# Fitting a helical minibinder to ribosomal protein uS7

A surface that mixes aromatic rings, charged side chains and exposed backbone poses a chemical problem: a binder has to cover the oily parts without leaving polar groups stripped of water and unpaired. The site here, on the bacterial small ribosomal subunit protein uS7, offered that mixture.

Target sequence: MSRRKRDLTRSILPDAKYGSIDMARFINKLMRDGKKQLAERVFYNSVQQLSEKTNKDPRESFEEALGNIVPVMEVKSRRVGGSTYQVPVSVDPKRGKALAMRWIIAAADSKNGDMQTCLANELFDAFSKLGVSYKKREDVHKMAESNKAFSHFGW

Starting binder, 75 residues: ESRKERLRRIFGSALNKIVRIFGDDLKDDPTAREFIKEMREAVRASGSEEDLRRLFREFLRGFREFIRRIRRRRQ

Predicted complex (target, then binder):
């Protein structure tokens, strides 16, 4: 019998349905007022709707949608000589996934309709490299890329 | 090549990169397009390195306003 050792100092266990840490983190970010069972229902139903639109496995569909939103660069404000500059920095993968999840949830919240359907629609847009969260990623990358072009004028 | 000419060339290159990166956003922002045009003209007409550095600070301010407009439009 293999011993399954769970590190009780970890912040999160994998989700119960697909065994995904990323899904579990998403559910926690989706949750409001401690209502985890509601957040799970909304999430799993949304991912099922996504899967129907993609014609792919629900976990694969979610992971692809999420991956399309993860940024690799962002800008960080720095003060030099009384002026504030935007400096491009690489995004740590864990932070990048957290940002992507936050952007997807915020985009779904901004839509009209029930949250389950709005989330499914935003996830499908993200899967297709479209939608509000994808545009947010692209804006963040445009800022980072443009500020990289300014580096030749460094003070 | 003088320091002034190097800065002029680098500034022009940065302006060209901004137009490439933000091409679609510029289509919807005539104020930003005119700003870029005015900056290109001012850079070409600059008589000193000090003028070029002043123009670059002015450019950064105008660029921040352009970015603010993009964010309000929810691209």
């Amino acid at each position: 019998m293999s011993r399954r050792k769970r590190d009780l100092t970890r912040s999160i266990l994998p989700d119960a349905k697909y065994g995904s840490i990323d899904m579990a983190r998403f559910i926690n970010k989706l949750m409001r007022d401690g209502k985890k069972q509601l957040a799970e229902r909304v999430f799993y139903n949304s991912v099922q709707q996504l899967s129907e639109k993609t014609n792919k496995d629900p976990r694969e569909s979610f992971e692809e949608a999420l991956g399309n939103i993860v940024p690799v660069m962002e800008v960080k404000s720095r003060r030099v000589g009384g002026s504030t500059y935007q400096v491009p920095v690489s995004v740590d993968p864990k932070r990048g996934k957290a940002l992507a999840m936050r952007w997807i949830i915020a985009a779904a919240d901004s839509k009209n309709g029930d949250m389950q359907t709005c989330l499914a629609n935003e996830l499908f847009d993200a899967f297709s490299k479209l939608g509000v969260s994808y545009k947010k990623r692209e804006d963040v990358h445009k800022m980072a890329e443009s500020n990289k072009a300014f580096s030749h004028f460094g003070w | 090549e003088s320091r002034k000419e190097r800065l002029r060339r680098i500034f022009g290159s940065a302006l060209n990169k901004i137009v490439r990166i933000f091409g679609d956003d510029l289509k919807d922002d005539p104020t930003a397009r005119e700003f870029i045009k005015e900056m290109r003209e001012a850079v070409r007409a600059s008589g000193s390195e000090e003028d070029l550095r002043r123009l670059f600070r002015e450019f950064l301010r105008g660029f921040r306003e352009f970015i603010r407009r993009i964010r309000r439009r929810r691209q």

Every structure and effect on binding below is a model's presumably reasonable estimate, not a measurement. A script chose the substitutions, building each candidate on the best design so far. The starting binder could not be placed on the target with confidence.

## Helix 1 and the target's tail

With I10Q, in binder helix 1, predicted binding was stronger. The binder now took a defined position, with Q10 lying against target F153 and hydrogen-bonding to the backbone of target G154 and W155. An amide can pair with exposed backbone as isoleucine cannot, which probably explained the gain. I10Q was kept.

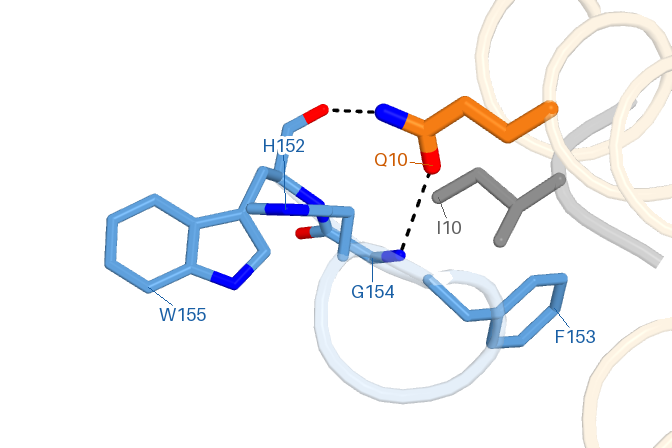
I10Q beside target H152, F153, G154 and W155, with the old side chain gray, the new one orange and target residues blue. Dashes in these pictures mark polar contacts in a single prediction; the description keeps to bonds found in a majority of the models.

## The far end of helix 4

R64F scored far below the best design so far. R64 had made no lasting target contact, yet the candidate lost its defined placement, a result the contacts did not explain.

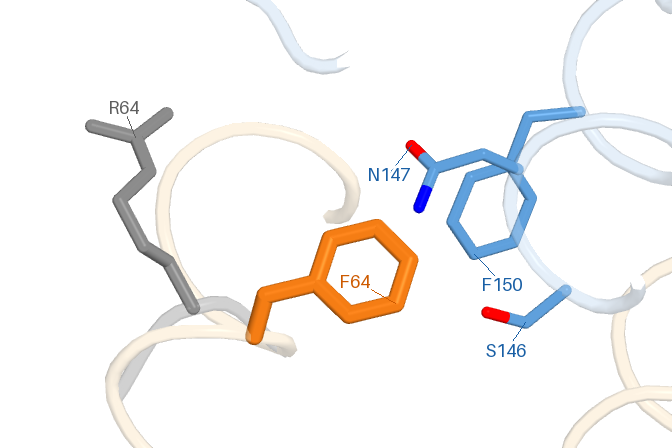
R64F laid onto the earlier pose, with target S146, N147 and F150.

R71W came out about level in the prediction and was not kept. Arginine had lacked a steady partner, whereas tryptophan rested on target K136, and binder R74 reached target K135. Added contact alone brought no clear benefit.

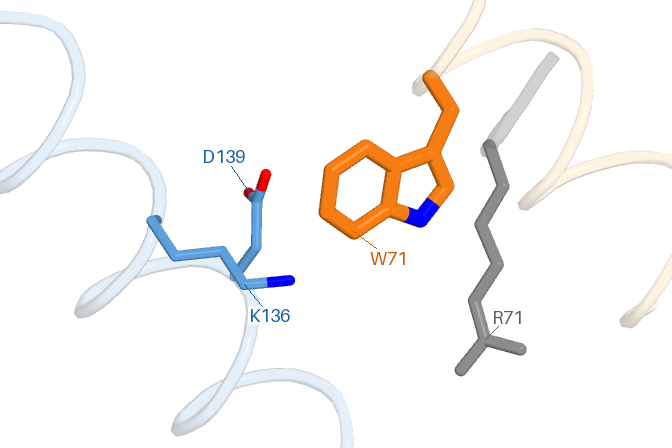
R71W with target K136 and D139.

## Around the target's phenylalanines

I18V left predicted binding essentially unchanged and was set aside. Isoleucine had touched target S146 and F150. The shorter valine kept only F150, while binder A14 also met that ring, perhaps compensating.

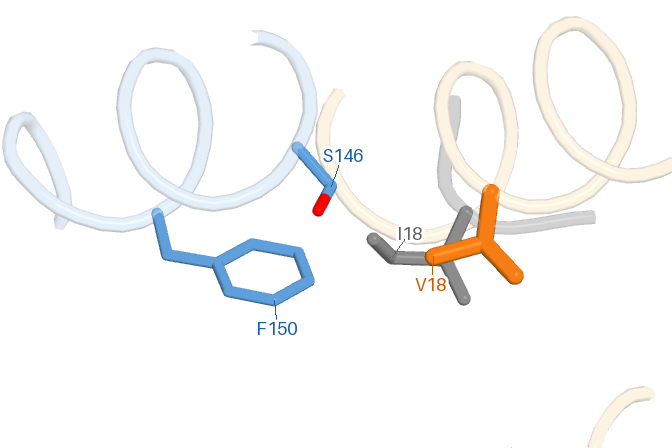
I18V with target S146 and F150.

Q10W+F22H was predicted to bind far more weakly, with no reliable placement. It removed the amide that bonded to the target's tail and put a more polar ring where F22 had met target K142, M143 and S146. Either substitution could have been responsible.

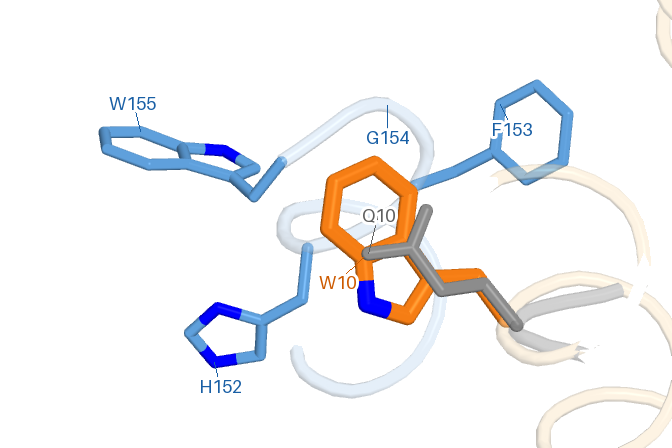
Q10W laid onto the earlier pose, with target H152 through W155.

I18L came out behind in the prediction. Isoleucine had sat against target S146 and F150, but with leucine the binder's position became uncertain. The two are equal in size and similarly oily, so the branching of the side chain probably mattered.

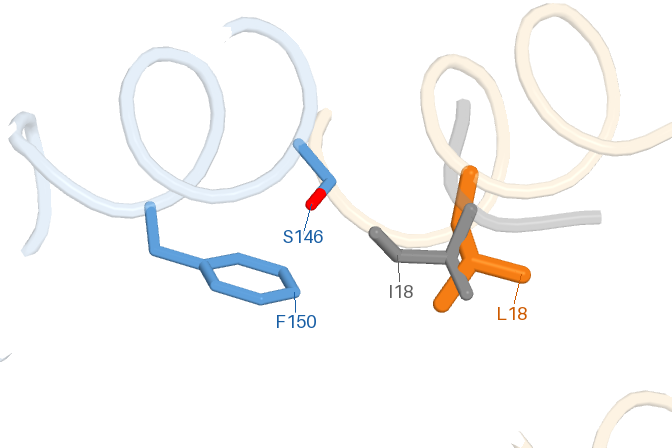
I18L with target S146 and F150.

Predicted binding was far weaker with F56Q, in helix 4. F56 had lain against target F150 and F153, and without it no dependable complex emerged. A polar amide was presumably a poor replacement for a ring among other rings.

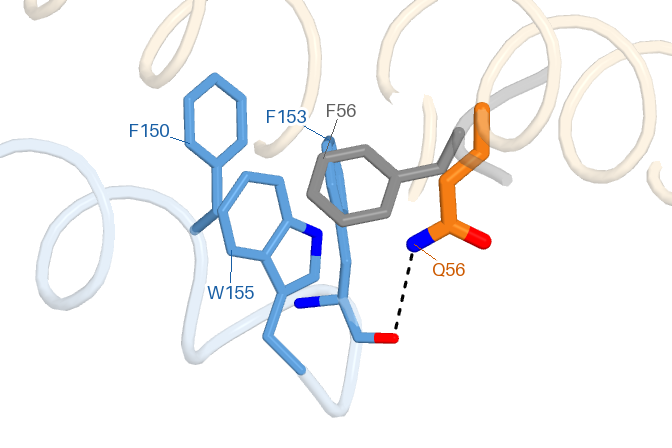
F56Q with target F150, F153 and W155.

Q10K+F22L scored below the best design so far and could not be placed reliably. Lysine lacked Q10's ability to both donate and accept hydrogen bonds, and leucine offered less surface than F22 had presented to target K142, M143 and S146. Their effects could not be separated.

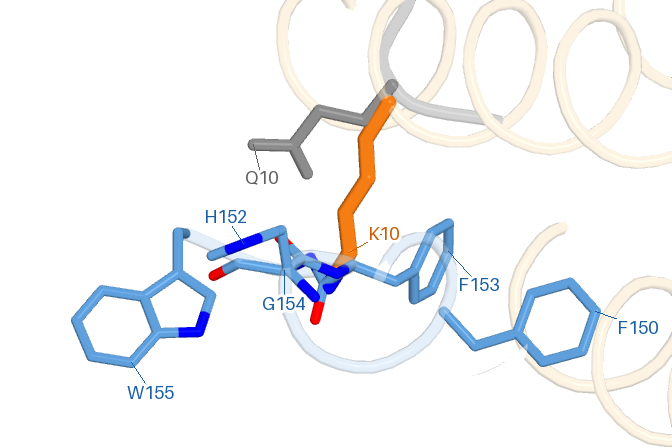
Q10K laid onto the earlier pose, with target F150 and H152 through W155.

## Along the target's last helix

I67Y+I70L, both in helix 4, was predicted to bind more tightly. Y67 kept isoleucine's contact with target M143, and L70 grazed target D139, where I70 had had no steady partner. Binder F63 and R74 gained target M143 and K135, respectively, although F22 lost target S146 and R71 approached the like-charged target K136. Fuller packing along the target helix may have helped. Both substitutions joined I10Q.

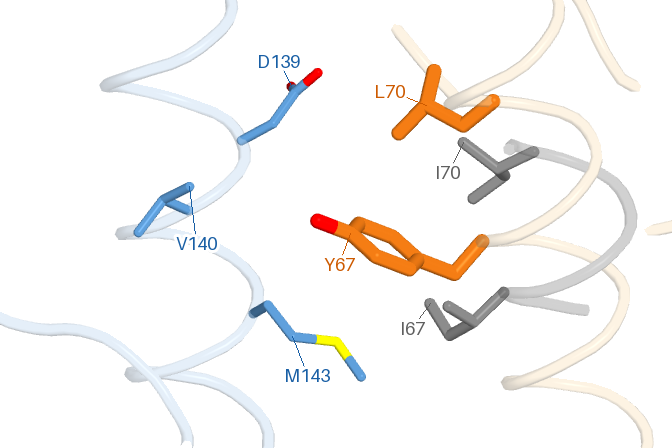
I67Y+I70L with target D139, V140 and M143.

I18E+R53A fell far behind in the prediction, leaving the binder without a settled position. I18 had covered target S146 and F150, while R53 had only brushed target F153 and G154. A charge beside target F150 was a plausible cause, though neither substitution was tested alone.

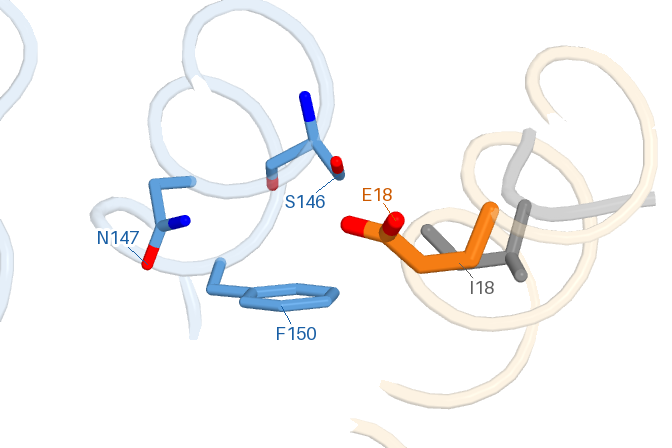
I18E laid onto the earlier pose, with target S146, N147 and F150.

Q10H+F59T gave weaker predicted binding and an uncertain placement. Q10 had been bonding to the backbone of target H152, G154 and W155, and F59 had leaned on target F150. Histidine may have missed those bonds, threonine may have left the ring uncovered, or both.

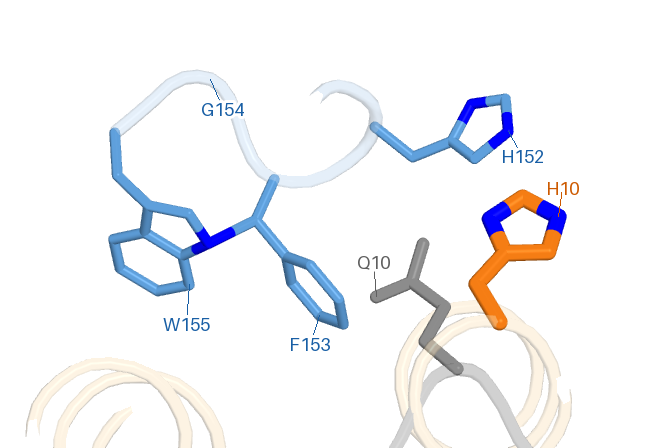
Q10H with target H152 through W155.

R64F, tried on the updated design, again scored far below the best design so far. As before, R64 had no steady target partner and the candidate had no trustworthy placement, so the cause remained unclear.

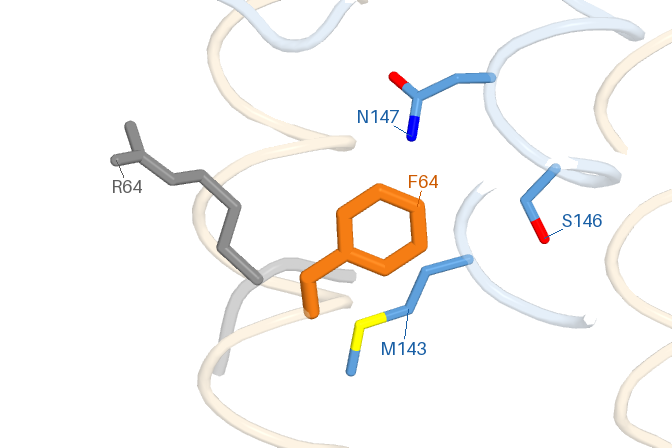
R64F with target M143, S146 and N147.

Y67N was predicted to bind more weakly. Asparagine still touched target M143, but binder F63 no longer did. F22 regained target S146 and R71 moved away from target K136, without making up the difference. A larger, less polar side chain at position 67 seemed to support the neighboring packing.

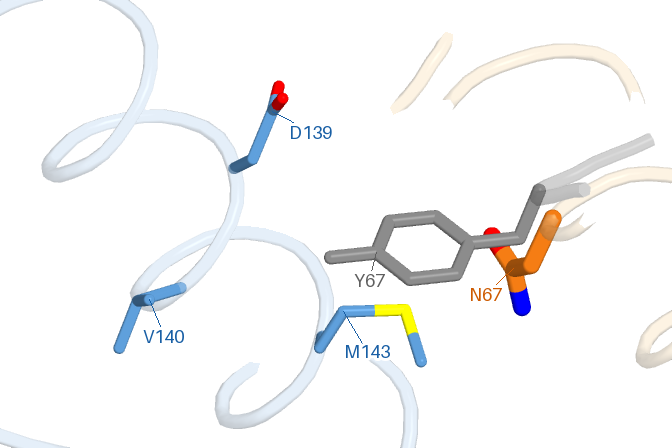
Y67N with target D139, V140 and M143.

I18V, now made alongside Y67 and L70, came out far ahead in the prediction and was kept. Valine again held target F150 and gave up target S146. This time binder R53, F56 and R57 gathered against target W155, while binder R6 and Q10 lost their bonds to its backbone. The smaller side chain may have let the binder settle differently. The same substitution had been neutral earlier, so its value depended on the surrounding sequence.

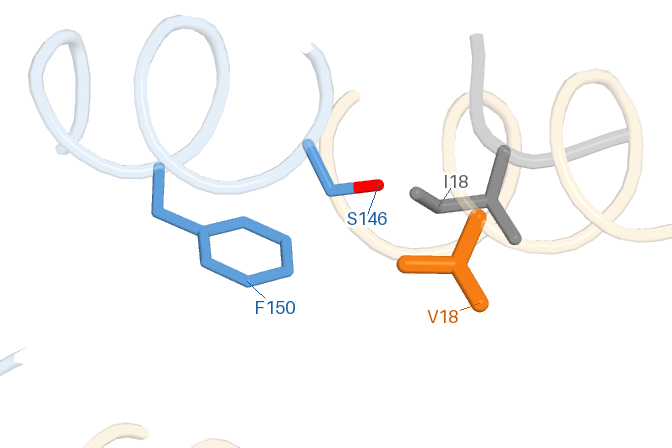
I18V with target S146 and F150.

With R71W, predicted binding was far stronger, and it too was kept. R71 had stood near target K136, positive against positive. Tryptophan instead spread across target W103, K136, D139 and V140. Binder Y67 gained a hydrogen bond to the backbone of target V140, L70 settled against target D139, and R74 traded packing on target D139 for K136. Relieving repulsion while filling a broad patch probably explained the gain; in the earlier attempt, W71 had reached only target K136.

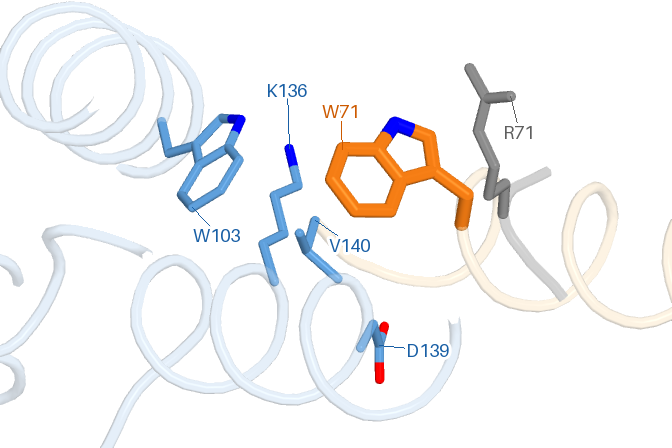
R71W with target W103, K136, D139 and V140.

## The two ends of the interface

L7F+F56K scored far below the best design so far. F7 kept leucine's contacts with target F153 and G154. K56 still touched target F150 and F153 and bonded to their backbone, but lost target W155. Binder F11 gained target F150 as F63 lost it, Q10 lost its bond to target H152, and I21 left target S146. The new hydrogen bonds apparently did not repay these losses, though neither substitution was isolated.

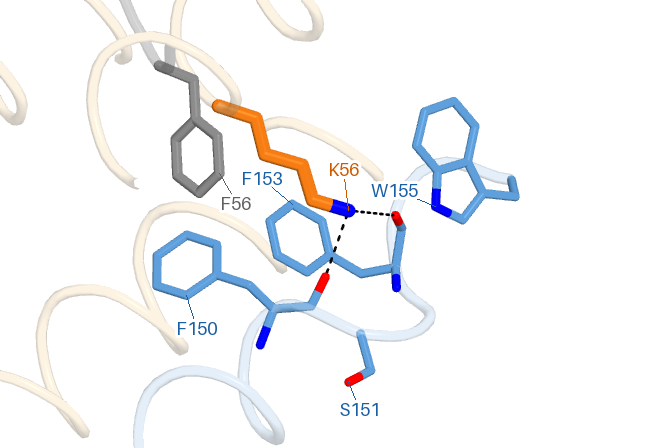
F56K with target F150, S151, F153 and W155.

L70R was predicted to bind much more weakly. Leucine's packing against target D139 became a salt bridge, which looked attractive locally. At the other end, however, binder L7 and F11 shifted from target F153 to W155, and Q10 lost its bond to target H152. The charge pair may have come at the cost of the overall fit.

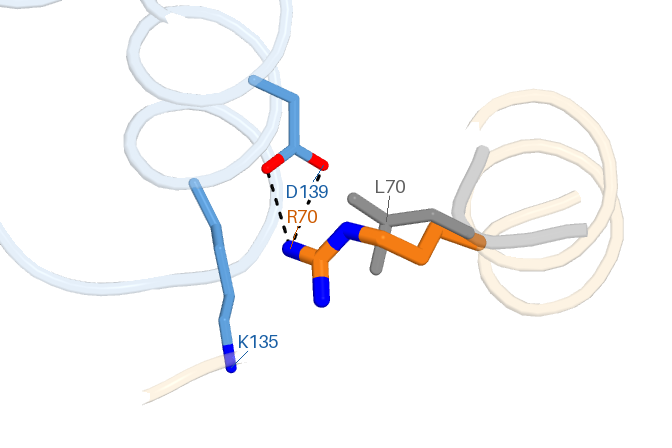
L70R with target K135 and D139.

L52F, in helix 4, came out far behind in the prediction. Leucine had just reached target F153, and phenylalanine only skimmed target W155. Binder L7 again moved from target F153 to W155, and Q10 lost target H152, suggesting that the extra bulk disturbed the seating of the tail.

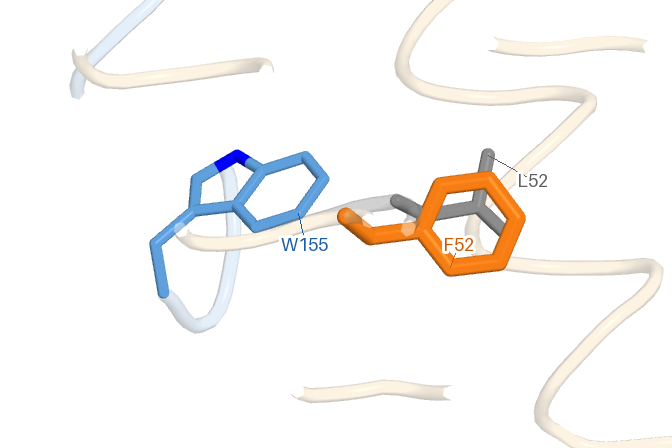
L52F with target W155.

Predicted binding was far weaker for F11W+F59M, which had no convincing placement. F11 had rested on target F153, and F59 on target F150. Enlarging one ring and replacing the other with a flexible chain may have spoiled a close fit, but their separate shares were unknown.

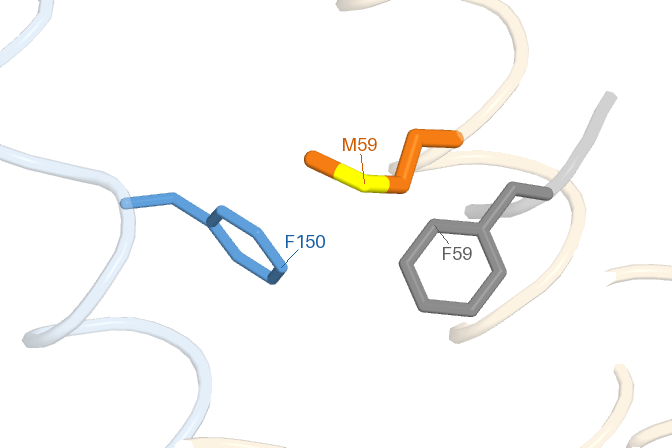
F59M with target F150.

## The interface as a whole

The best design overall was I10Q+I18V+I67Y+I70L+R71W. It scored far above the start and had a confidently predicted interface.

Final sequence: ESRKERLRRQFGSALNKVVRIFGDDLKDDPTAREFIKEMREAVRASGSEEDLRRLFREFLRGFREFYRRLWRRRQ

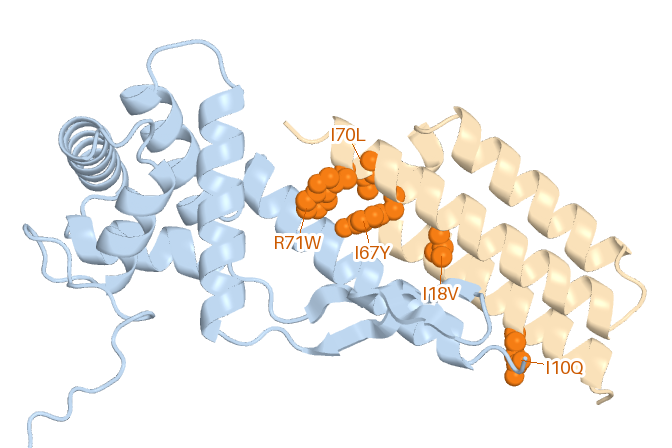
The final complex, with the target pale blue, the binder pale orange and side chains that differ from the start as orange spheres.

The predictions favored a binder that enclosed target F150, F153 and W155 in nonpolar side chains, supplied by L7, F11, F56, F59, L60 and F63. Beside that cluster, they favored glutamine at binder position 10 to pair with the tail's backbone, and a small, beta-branched valine at 18. Along the target helix, they preferred tyrosine at binder position 67 against target M143, leucine at 70 against target D139, and tryptophan at 71 across the patch around target W103. V18 and W71 helped only once other substitutions were present.

The predictions disfavored polar replacements in the aromatic cluster, leucine at binder position 18, extra bulk at 52, phenylalanine at 64 and a small polar residue at 67. Arginine at 70 was also disfavored despite its salt bridge: the preferred designs kept both ends of the interface seated together.